# Editing a minibinder against a Xanthomonas DUF732 protein

The target was a DUF732 domain-containing protein from Xanthomonas, and the sequence used may represent just one domain of it. The site was a mostly helical surface, where charged side chains surrounded a few nonpolar ones and a loop contributed a lysine and a tryptophan.

Target sequence: MRFGLFAGLLLAASTSSAQSVHVYDGYLKGETYVTQSPATRSAYVMGVVDGLLSSGFYGASKEEVQKVHACTSEMSSEALRDVVDKHVLTNKDVWKDPMNVLVSNALVGACPVMRPGG

Starting binder, 74 residues long: SLLDIFDEIYDLFLEVLEENPDKAEELADAFIELIEDLYEEYGEEEGVSESEAQTYAAAIEIAAEMQMEEQANQ

Predicted structure:
Amino acid sequence: MRFGLFAGLLLAASTSSAQSVHVYDGYLKGETYVTQSPATRSAYVMGVVDGLLSSGFYGASKEEVQKVHACTSEMSSEALRDVVDKHVLTNKDVWKDPMNVLVSNALVGACPVMRPGG
Amino acid sequence: SLLDIFDEIYDLFLEVLEENPDKAEELADAFIELIEDLYEEYGEEEGVSESEAQTYAAAIEIAAEMQMEEQANQ
């Protein structure tokens, strides 16, 4: 009965505070996105991805931008749209949320490399 | 509320579509008709807009189209 006092309580898990990131509302919400034509949905998704790929101009880390590139570089515009469409269609609770967030979450869901350290 | 009913109809559609992927078009047509009929009868009374109903119908349509594309590739 004496032995467990060196409790390895180095649970660094409590230092995860990923919730400190502010995300501003984008121009489009999920509910409007789903009513757009396939071509418009593809163009919108490509626009958001292009913004993410150029986000280093505004201070995004090189490592995070490289993850976006690794996730998306082999995808056609239709494949990107399909990834985003699937995420939106299977998560109806977020249809009033901004599409910039939904595109980002769709990529995280589709691409393990983009998930927060886990 | 009518929106809660639409949520339940949509969830059921996705479940039935997954179980019957070869019937995607027929399922979409039936579920879209159900959304539209409920909107026409109860939408004004429940304060649900046409655009809200169209969102559910559009989502059903996209889900069915994606399933039909997947079936054509198998």

Every structure and every binding outcome described here was computed, and none was measured.

The binder initially met the target with its first and third helices. From helix 1, Asp7, Tyr10 and Asp11 gathered around the target's Lys92. Helix 3 ran across the site, from Thr55 beside the target's Glu31 and Trp95 to Glu69 near the target's Asp82. A script chose the edits, and each design was built on and compared with the current lead, meaning the best design up to that point.

## 1. Leu14 to Lys and Ala63 to Leu

For binding to the target, Leu14 to Lys with Ala63 to Leu was predicted to be detrimental. Both original residues, on helices 1 and 3 respectively, only grazed the target's Leu89. Lys14 did the same, while Leu63 settled against it, and the binder's Met66 lost contact with the target's Asp82. A charge beside a nonpolar patch or extra bulk under helix 3 could have been responsible. The starting design remained the current lead.

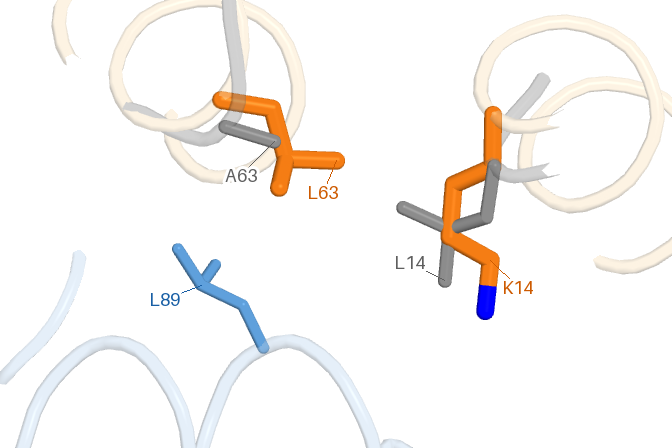
Leu14 to Lys and Ala63 to Leu beside the target's Leu89, with old side chains in gray, new ones in orange and target residues in blue. The close-ups each come from a single predicted structure, whose polar contacts are dashed; a bond that most other predictions lack is treated as absent in the text.

## 2. Ala58 to Val and Ile62 to Val

The variant combining Ala58 to Val and Ile62 to Val received a computed verdict of strongly detrimental. On helix 3, Ala58 had rested against the target's Val34 and Thr35, while Ile62 had spanned the target's Val34, Arg41, Asp85 and Leu89. The edited binder could not be placed reliably. Enlarging one side chain while shortening the other may have spoiled the fit, though neither edit could be blamed alone.

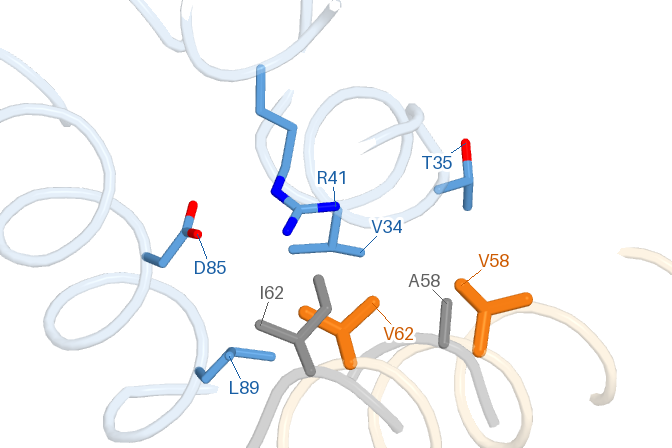
Ala58 to Val and Ile62 to Val, with the target's Val34, Thr35, Arg41, Asp85 and Leu89.

## 3. Ala59 to Phe

With Ala59 to Phe, the binder's predicted hold on the target loosened sharply. The methyl group of Ala59, on helix 3, had lain against the target's Trp95, and the variant had no dependable bound arrangement. There was probably too little room for a phenyl ring where the chains approached so closely.

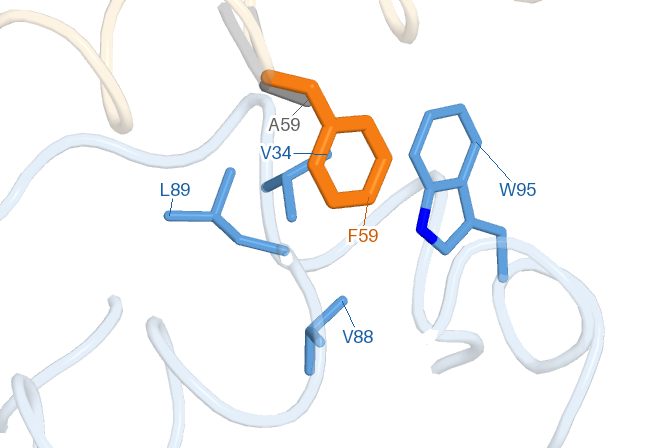
Ala59 to Phe among the target's Val34, Val88, Leu89 and Trp95.

## 4. Tyr10 to Ile

Against the current lead, Tyr10 to Ile gave far weaker modelled binding. Tyr10 had hydrogen-bonded to the backbone of the target's Leu89 and leaned on its Lys92 and Trp95. Isoleucine, shorter and without a hydroxyl, kept only the Lys92 contact. New salt bridges, from the binder's Glu65 and Glu69 to the target's Arg41 and Arg81 respectively, apparently could not compensate.

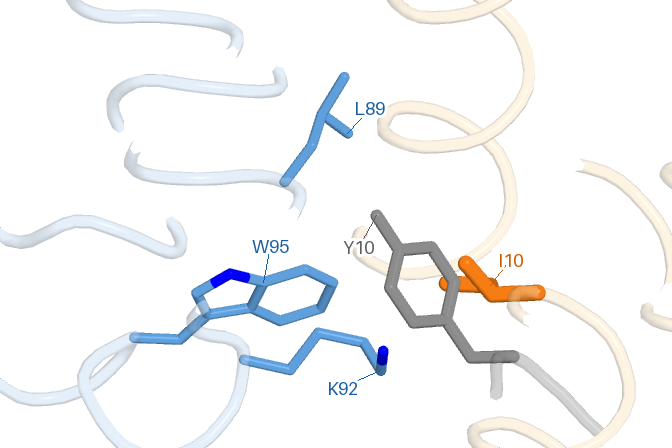
Tyr10 to Ile beside the target's Leu89, Lys92 and Trp95.

## 5. Glu52 to Arg

For predicted binding, Glu52 to Arg was roughly neutral. The helix 3 glutamate had just brushed the target's Lys96, whereas arginine formed a salt bridge with the target's Glu31. Further along, the binder's Glu69 paired with the target's Arg81, and the binder's Met66 left the target's Lys86. Ion pairs must compete with water, which may explain why they added so little. The edit was not kept.

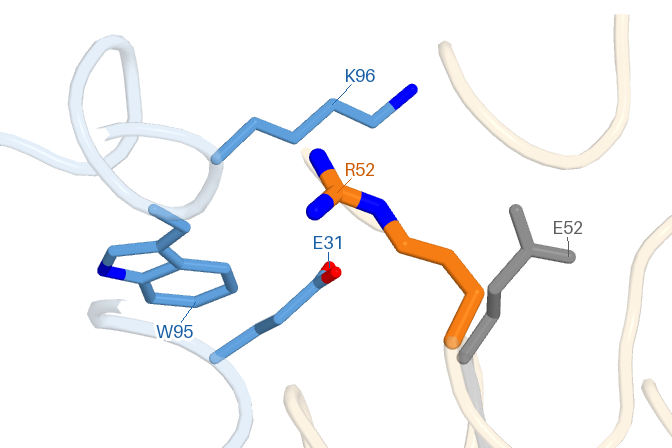
Glu52 to Arg, with the target's Glu31, Trp95 and Lys96.

## 6. Ala59 to Gly

The computed verdict on Ala59 to Gly was strongly detrimental. Glycine gave up alanine's contact with the target's Trp95 and only skimmed its Leu89, while the binder's Ala58 came away from the target's Val34. Removing the methyl group probably left a gap and may have made the helix more flexible. Together with the phenylalanine result, this suggested a narrow size requirement.

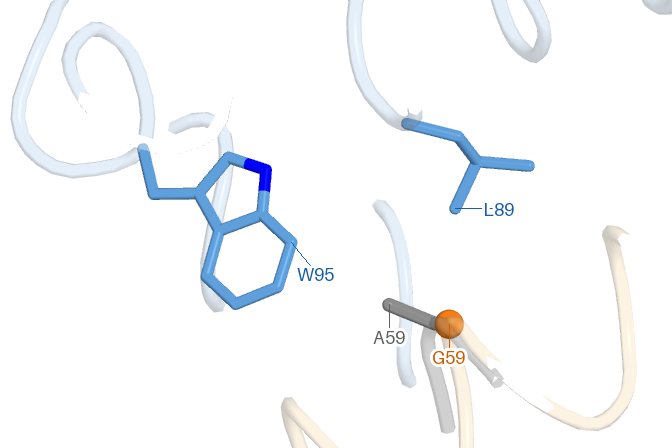
Ala59 to Gly near the target's Leu89 and Trp95.

## 7. Tyr10 to Arg

With Tyr10 to Arg, the modelled grip on the target became far looser. No trustworthy complex emerged, so arginine's contacts could not be read. The edit removed the ring that had lain against the target's Lys92 and Trp95, and a positive charge would plausibly be unwelcome beside that lysine.

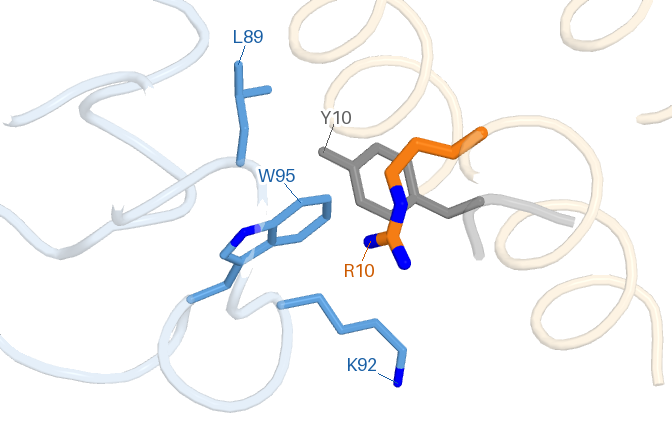
Tyr10 to Arg, with the target's Leu89, Lys92 and Trp95.

## 8. Ala58 to Arg

Compared with the current lead, Ala58 to Arg was predicted to bind more weakly. Arginine kept the contact with the target's Thr35, lost Val34 and hydrogen-bonded to the backbone of Gln36, but it also came close to the target's Arg41. Meanwhile, the binder's Thr55 gained the target's Val34, and the binder's Ile62 lost the target's Asp85. Repulsion between the arginines, perhaps with crowding, seemed to outweigh the new hydrogen bond.

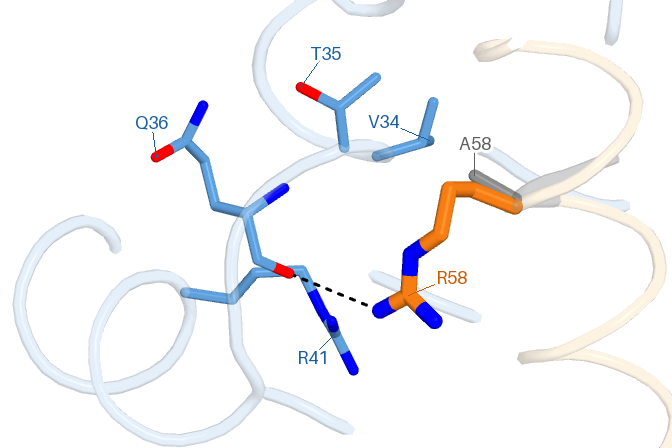
Ala58 to Arg beside the target's Val34, Thr35, Gln36 and Arg41.

## 9. Thr55 to Tyr and Met66 to Tyr

Thr55 to Tyr with Met66 to Tyr was highly detrimental to predicted binding. Thr55 had touched the target's Glu31 and Trp95 and hydrogen-bonded to the Glu31 backbone. Met66 had stretched along the target's Asp82, Asp85 and Lys86. With both replaced, the binder's position became uncertain. Either ring might have been too bulky for this face of helix 3.

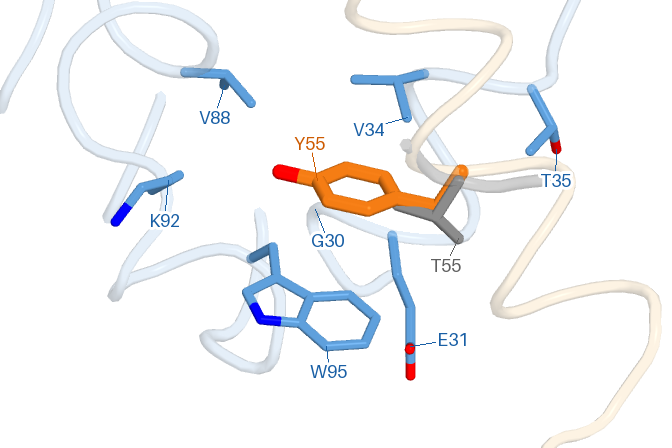
Thr55 to Tyr, with target residues including Glu31, Val34, Thr35 and Trp95.

## 10. Met66 to Leu and Glu69 to Lys

The variant combining Met66 to Leu and Glu69 to Lys received a computed verdict of beneficial. Leucine preserved methionine's contacts with the target's Asp82, Asp85 and Lys86. Glu69 had held a negative charge close to the target's Asp82, whereas Lys69 lay against that aspartate and formed salt bridges with both it and the target's Glu78.

Turning repulsion into attraction was a plausible explanation, even though the lysine also approached the target's positive Arg81. Leucine may have contributed too, since the edits were never separated. This design became the current lead.

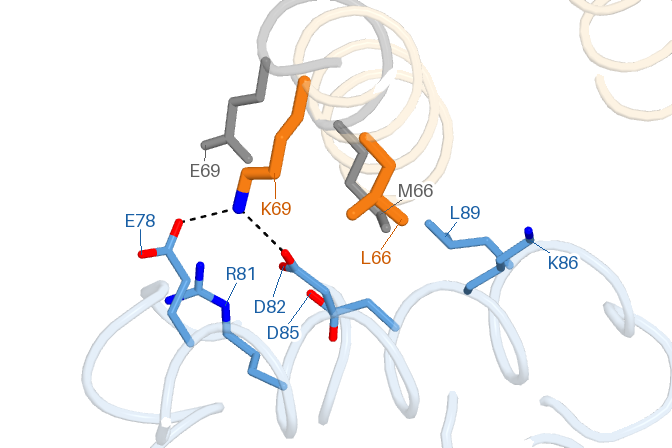
Met66 to Leu and Glu69 to Lys, with the target's Glu78, Arg81, Asp82, Asp85, Lys86 and Leu89.

## 11. Asp11 to Glu and Ile62 to Trp

With Asp11 to Glu and Ile62 to Trp, the binder's expected hold loosened. Glu11 retained the salt bridge to the target's Lys92 and rested against it, but also neared the target's negative Asp93. The binder's Asp7 gained its own bridge to Lys92.

Trp62 kept the target's Arg41 and Leu89, reached Pro38 and hydrogen-bonded to the Val34 backbone, yet lost isoleucine's packing against Val34 and Asp85. The cost could have come from charge repulsion, a poorer fit or both.

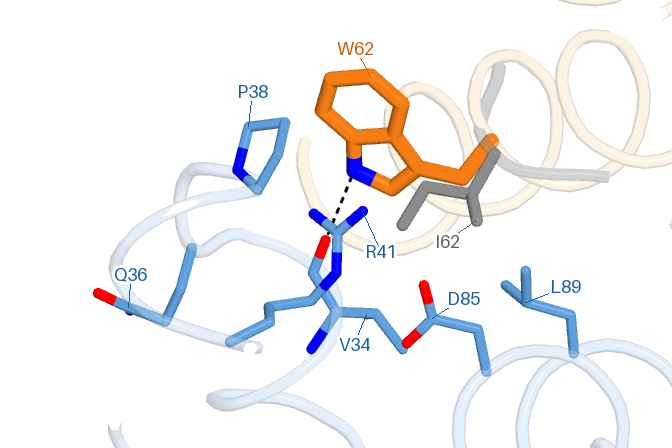
Ile62 to Trp among the target's Val34, Gln36, Pro38, Arg41, Asp85 and Leu89.

## 12. Tyr10 to Val and Leu66 to Arg

Relative to the current lead, Tyr10 to Val with Leu66 to Arg gave much weaker predicted binding. The binder had no convincing placement. Valine lacks the ring and hydroxyl that tyrosine had offered the target, while arginine would have faced the target's Lys86 as well as Asp82 and Asp85. Earlier designs made the loss of tyrosine a likely cause, leaving arginine's effect unknown.

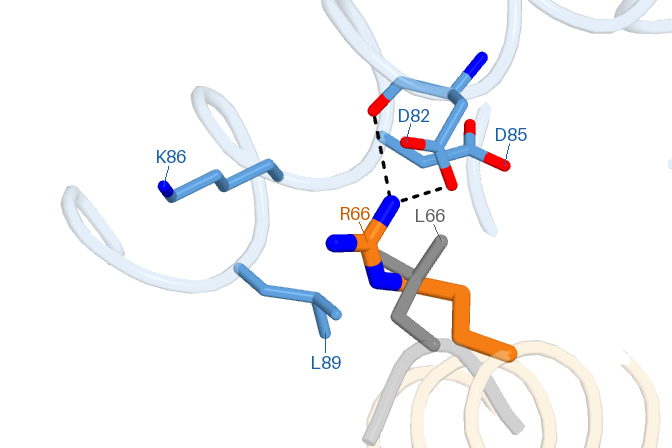
Leu66 to Arg beside the target's Asp82, Asp85, Lys86 and Leu89.

## 13. Asp7 to Gly

For binding to the target, Asp7 to Gly was computed to be beneficial. Aspartate, on helix 1, had pressed against the target's Lys92, which glycine scarcely reached. The contacts did not explain the gain, although removing the side chain might have given that lysine more room beside the binder's Tyr10 and Asp11. The design became the current lead, carrying Gly7, Leu66 and Lys69.

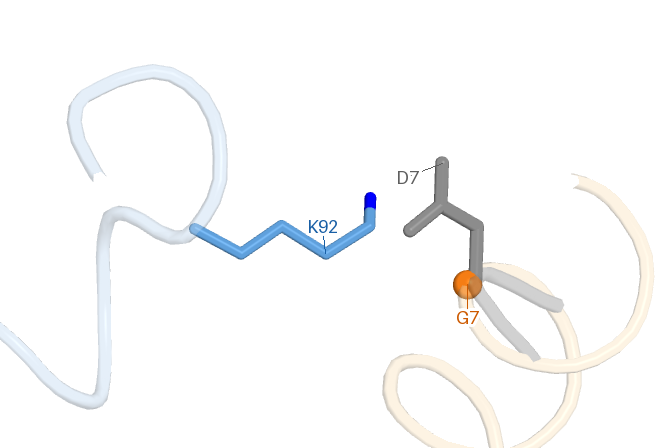
Asp7 to Gly next to the target's Lys92.

## 14. Tyr39 to Phe

The predicted verdict on Tyr39 to Phe was inconsequential. This helix 2 position made no consistent contact with the target before or after, so losing its hydroxyl presumably mattered little to the interface. The current lead kept its tyrosine.

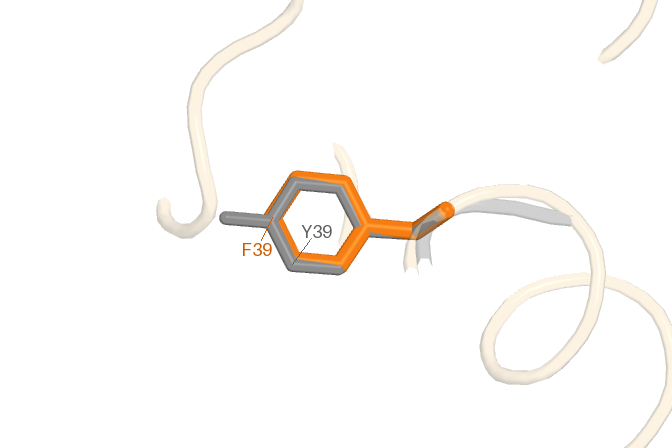
Tyr39 to Phe, with the old binder laid onto the new pose and no target residue near enough to draw.

## 15. Asp29 to Asn and Ala63 to Met

With Asp29 to Asn and Ala63 to Met, the modelled hold was essentially unchanged. Position 29, on helix 2, had no lasting target contact in either form. Met63 lay against the target's Leu89 and Thr90, where alanine had only grazed Leu89. Position 63 thus seemed able to accept a longer, flexible side chain, but the pair brought no clear gain and was dropped.

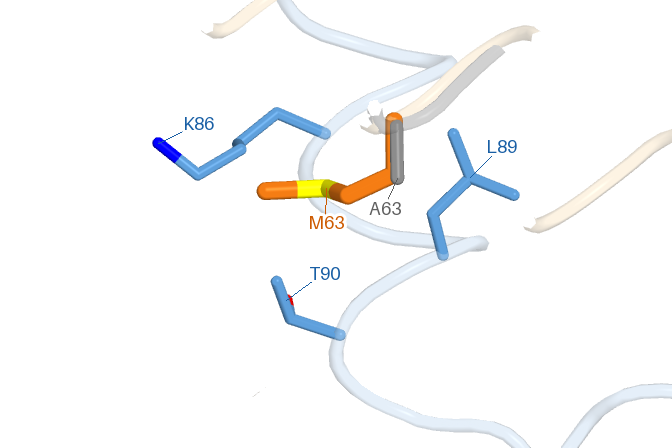
Ala63 to Met, with the target's Lys86, Leu89 and Thr90.

## 16. Lys23 to Met

Set against the current lead, Lys23 to Met was about equivalent in predicted binding. The position sat in a binder loop, and neither side chain engaged the target steadily, which probably explained the indifference to its charge. The edit was left behind.

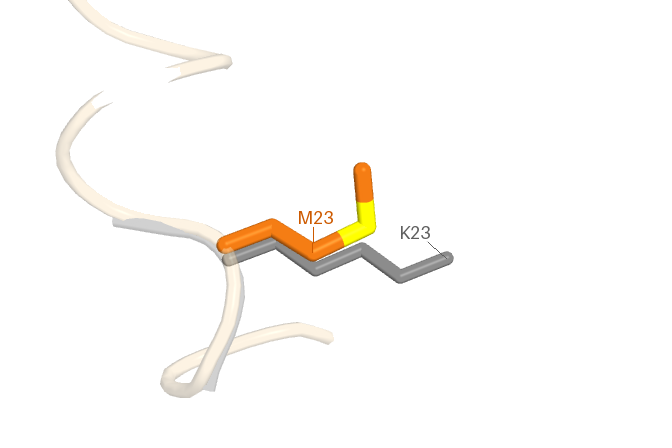
Lys23 to Met, with no target residue close enough to show.

## 17. Glu70 to Ala

For computed binding, Glu70 to Ala was close to neutral. In the current lead, this helix 3 glutamate formed a salt bridge with the target's Lys86, while alanine made no stable contact. The bridge therefore appeared dispensable, but with nothing clearly gained, Glu70 stayed.

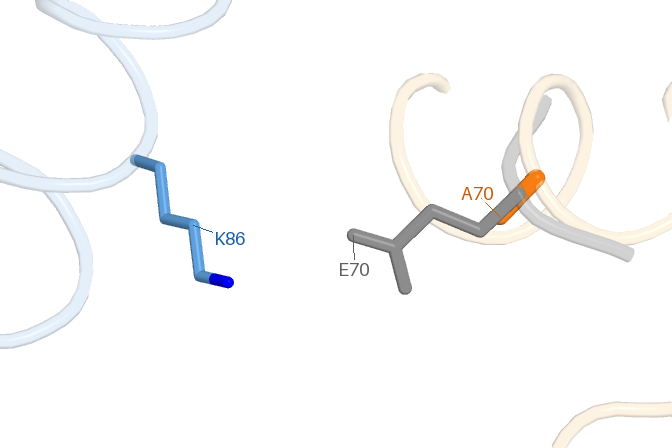
Glu70 to Ala beside the target's Lys86.

## 18. Gly7 to Asp and Tyr10 to Glu

For Gly7 to Asp with Tyr10 to Glu, the predicted verdict was severely detrimental. No reliable bound structure remained. Restoring Asp7 made this binder identical to design 10 apart from Glu10, so the loss of a defined complex pointed to that substitution. Although glutamate could in principle pair with the target's Lys92, it apparently could not replace tyrosine's contacts with the target's Leu89 and Trp95.

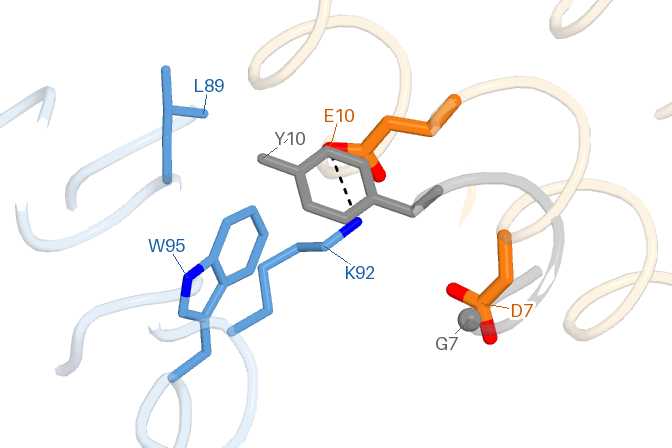
Gly7 to Asp and Tyr10 to Glu, with the target's Leu89, Lys92 and Trp95.

## 19. Tyr10 to Phe

With Tyr10 to Phe, the binder's predicted hold loosened. The ring still met the target's Lys92 and Trp95 and now rested against Leu89, but the hydrogen bond to the Leu89 backbone disappeared. Because the side chains differ only by a hydroxyl, that bond probably mattered. The penalty was milder than for isoleucine or arginine, suggesting that the ring also had value.

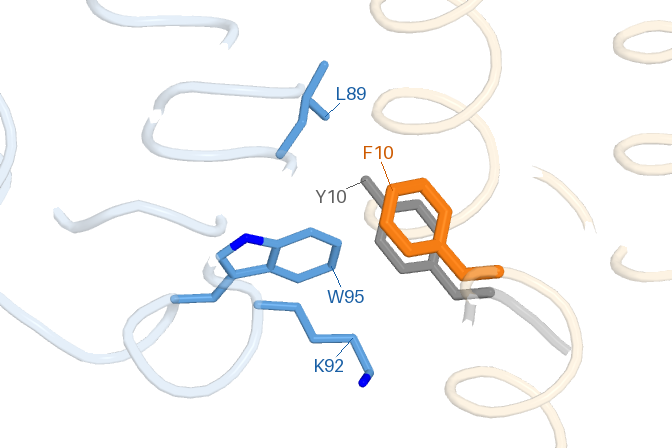
Tyr10 to Phe against the target's Leu89, Lys92 and Trp95.

## What this target wanted from a binder

The best design overall was design 13, combining Asp7 to Gly, Met66 to Leu and Glu69 to Lys. It was predicted to bind far better than the starting binder, with a confidently modelled interface.

Final sequence: SLLDIFGEIYDLFLEVLEENPDKAEELADAFIELIEDLYEEYGEEEGVSESEAQTYAAAIEIAAELQMKEQANQ

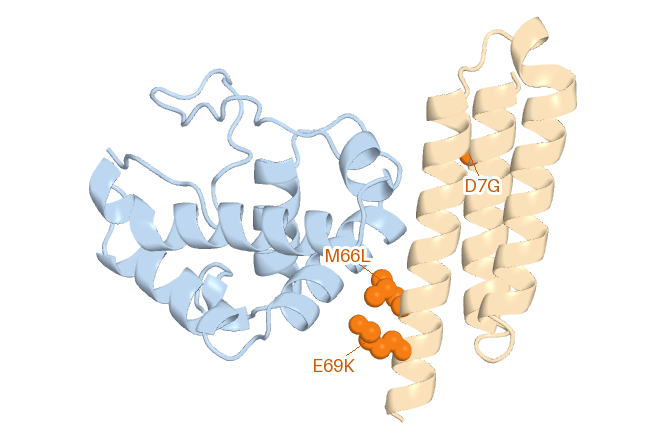
The whole final complex, with the target in pale blue, the binder in pale orange and side chains that differ from the start as orange spheres.

On helix 1, the predictions favored tyrosine at position 10, with a ring for the target's Lys92 and Trp95 and a hydroxyl for its Leu89 backbone. Nearby, they preferred glycine to aspartate at position 7, while the binder's Asp11 supplied a salt bridge to the target's Lys92.

On helix 3, they favored a close fit. The binder's Thr55, Tyr56 and Ala59 gathered around the target's Trp95, with alanine preferred over both glycine and phenylalanine. A small residue suited binder position 58. Medium-sized nonpolar side chains at 62 and 66 and a lysine at 69, facing the target's Glu78 and Asp82, were also favored, though that evidence came from paired edits.

Edits away from the site and salt bridges at binder positions 52 and 70 made little computed difference. The predictions argued against replacing Tyr10, resizing Ala59 or placing a positive charge at position 58 beside the target's Arg41, and more tentatively against adding bulky aromatic rings at 55, 62 and 66.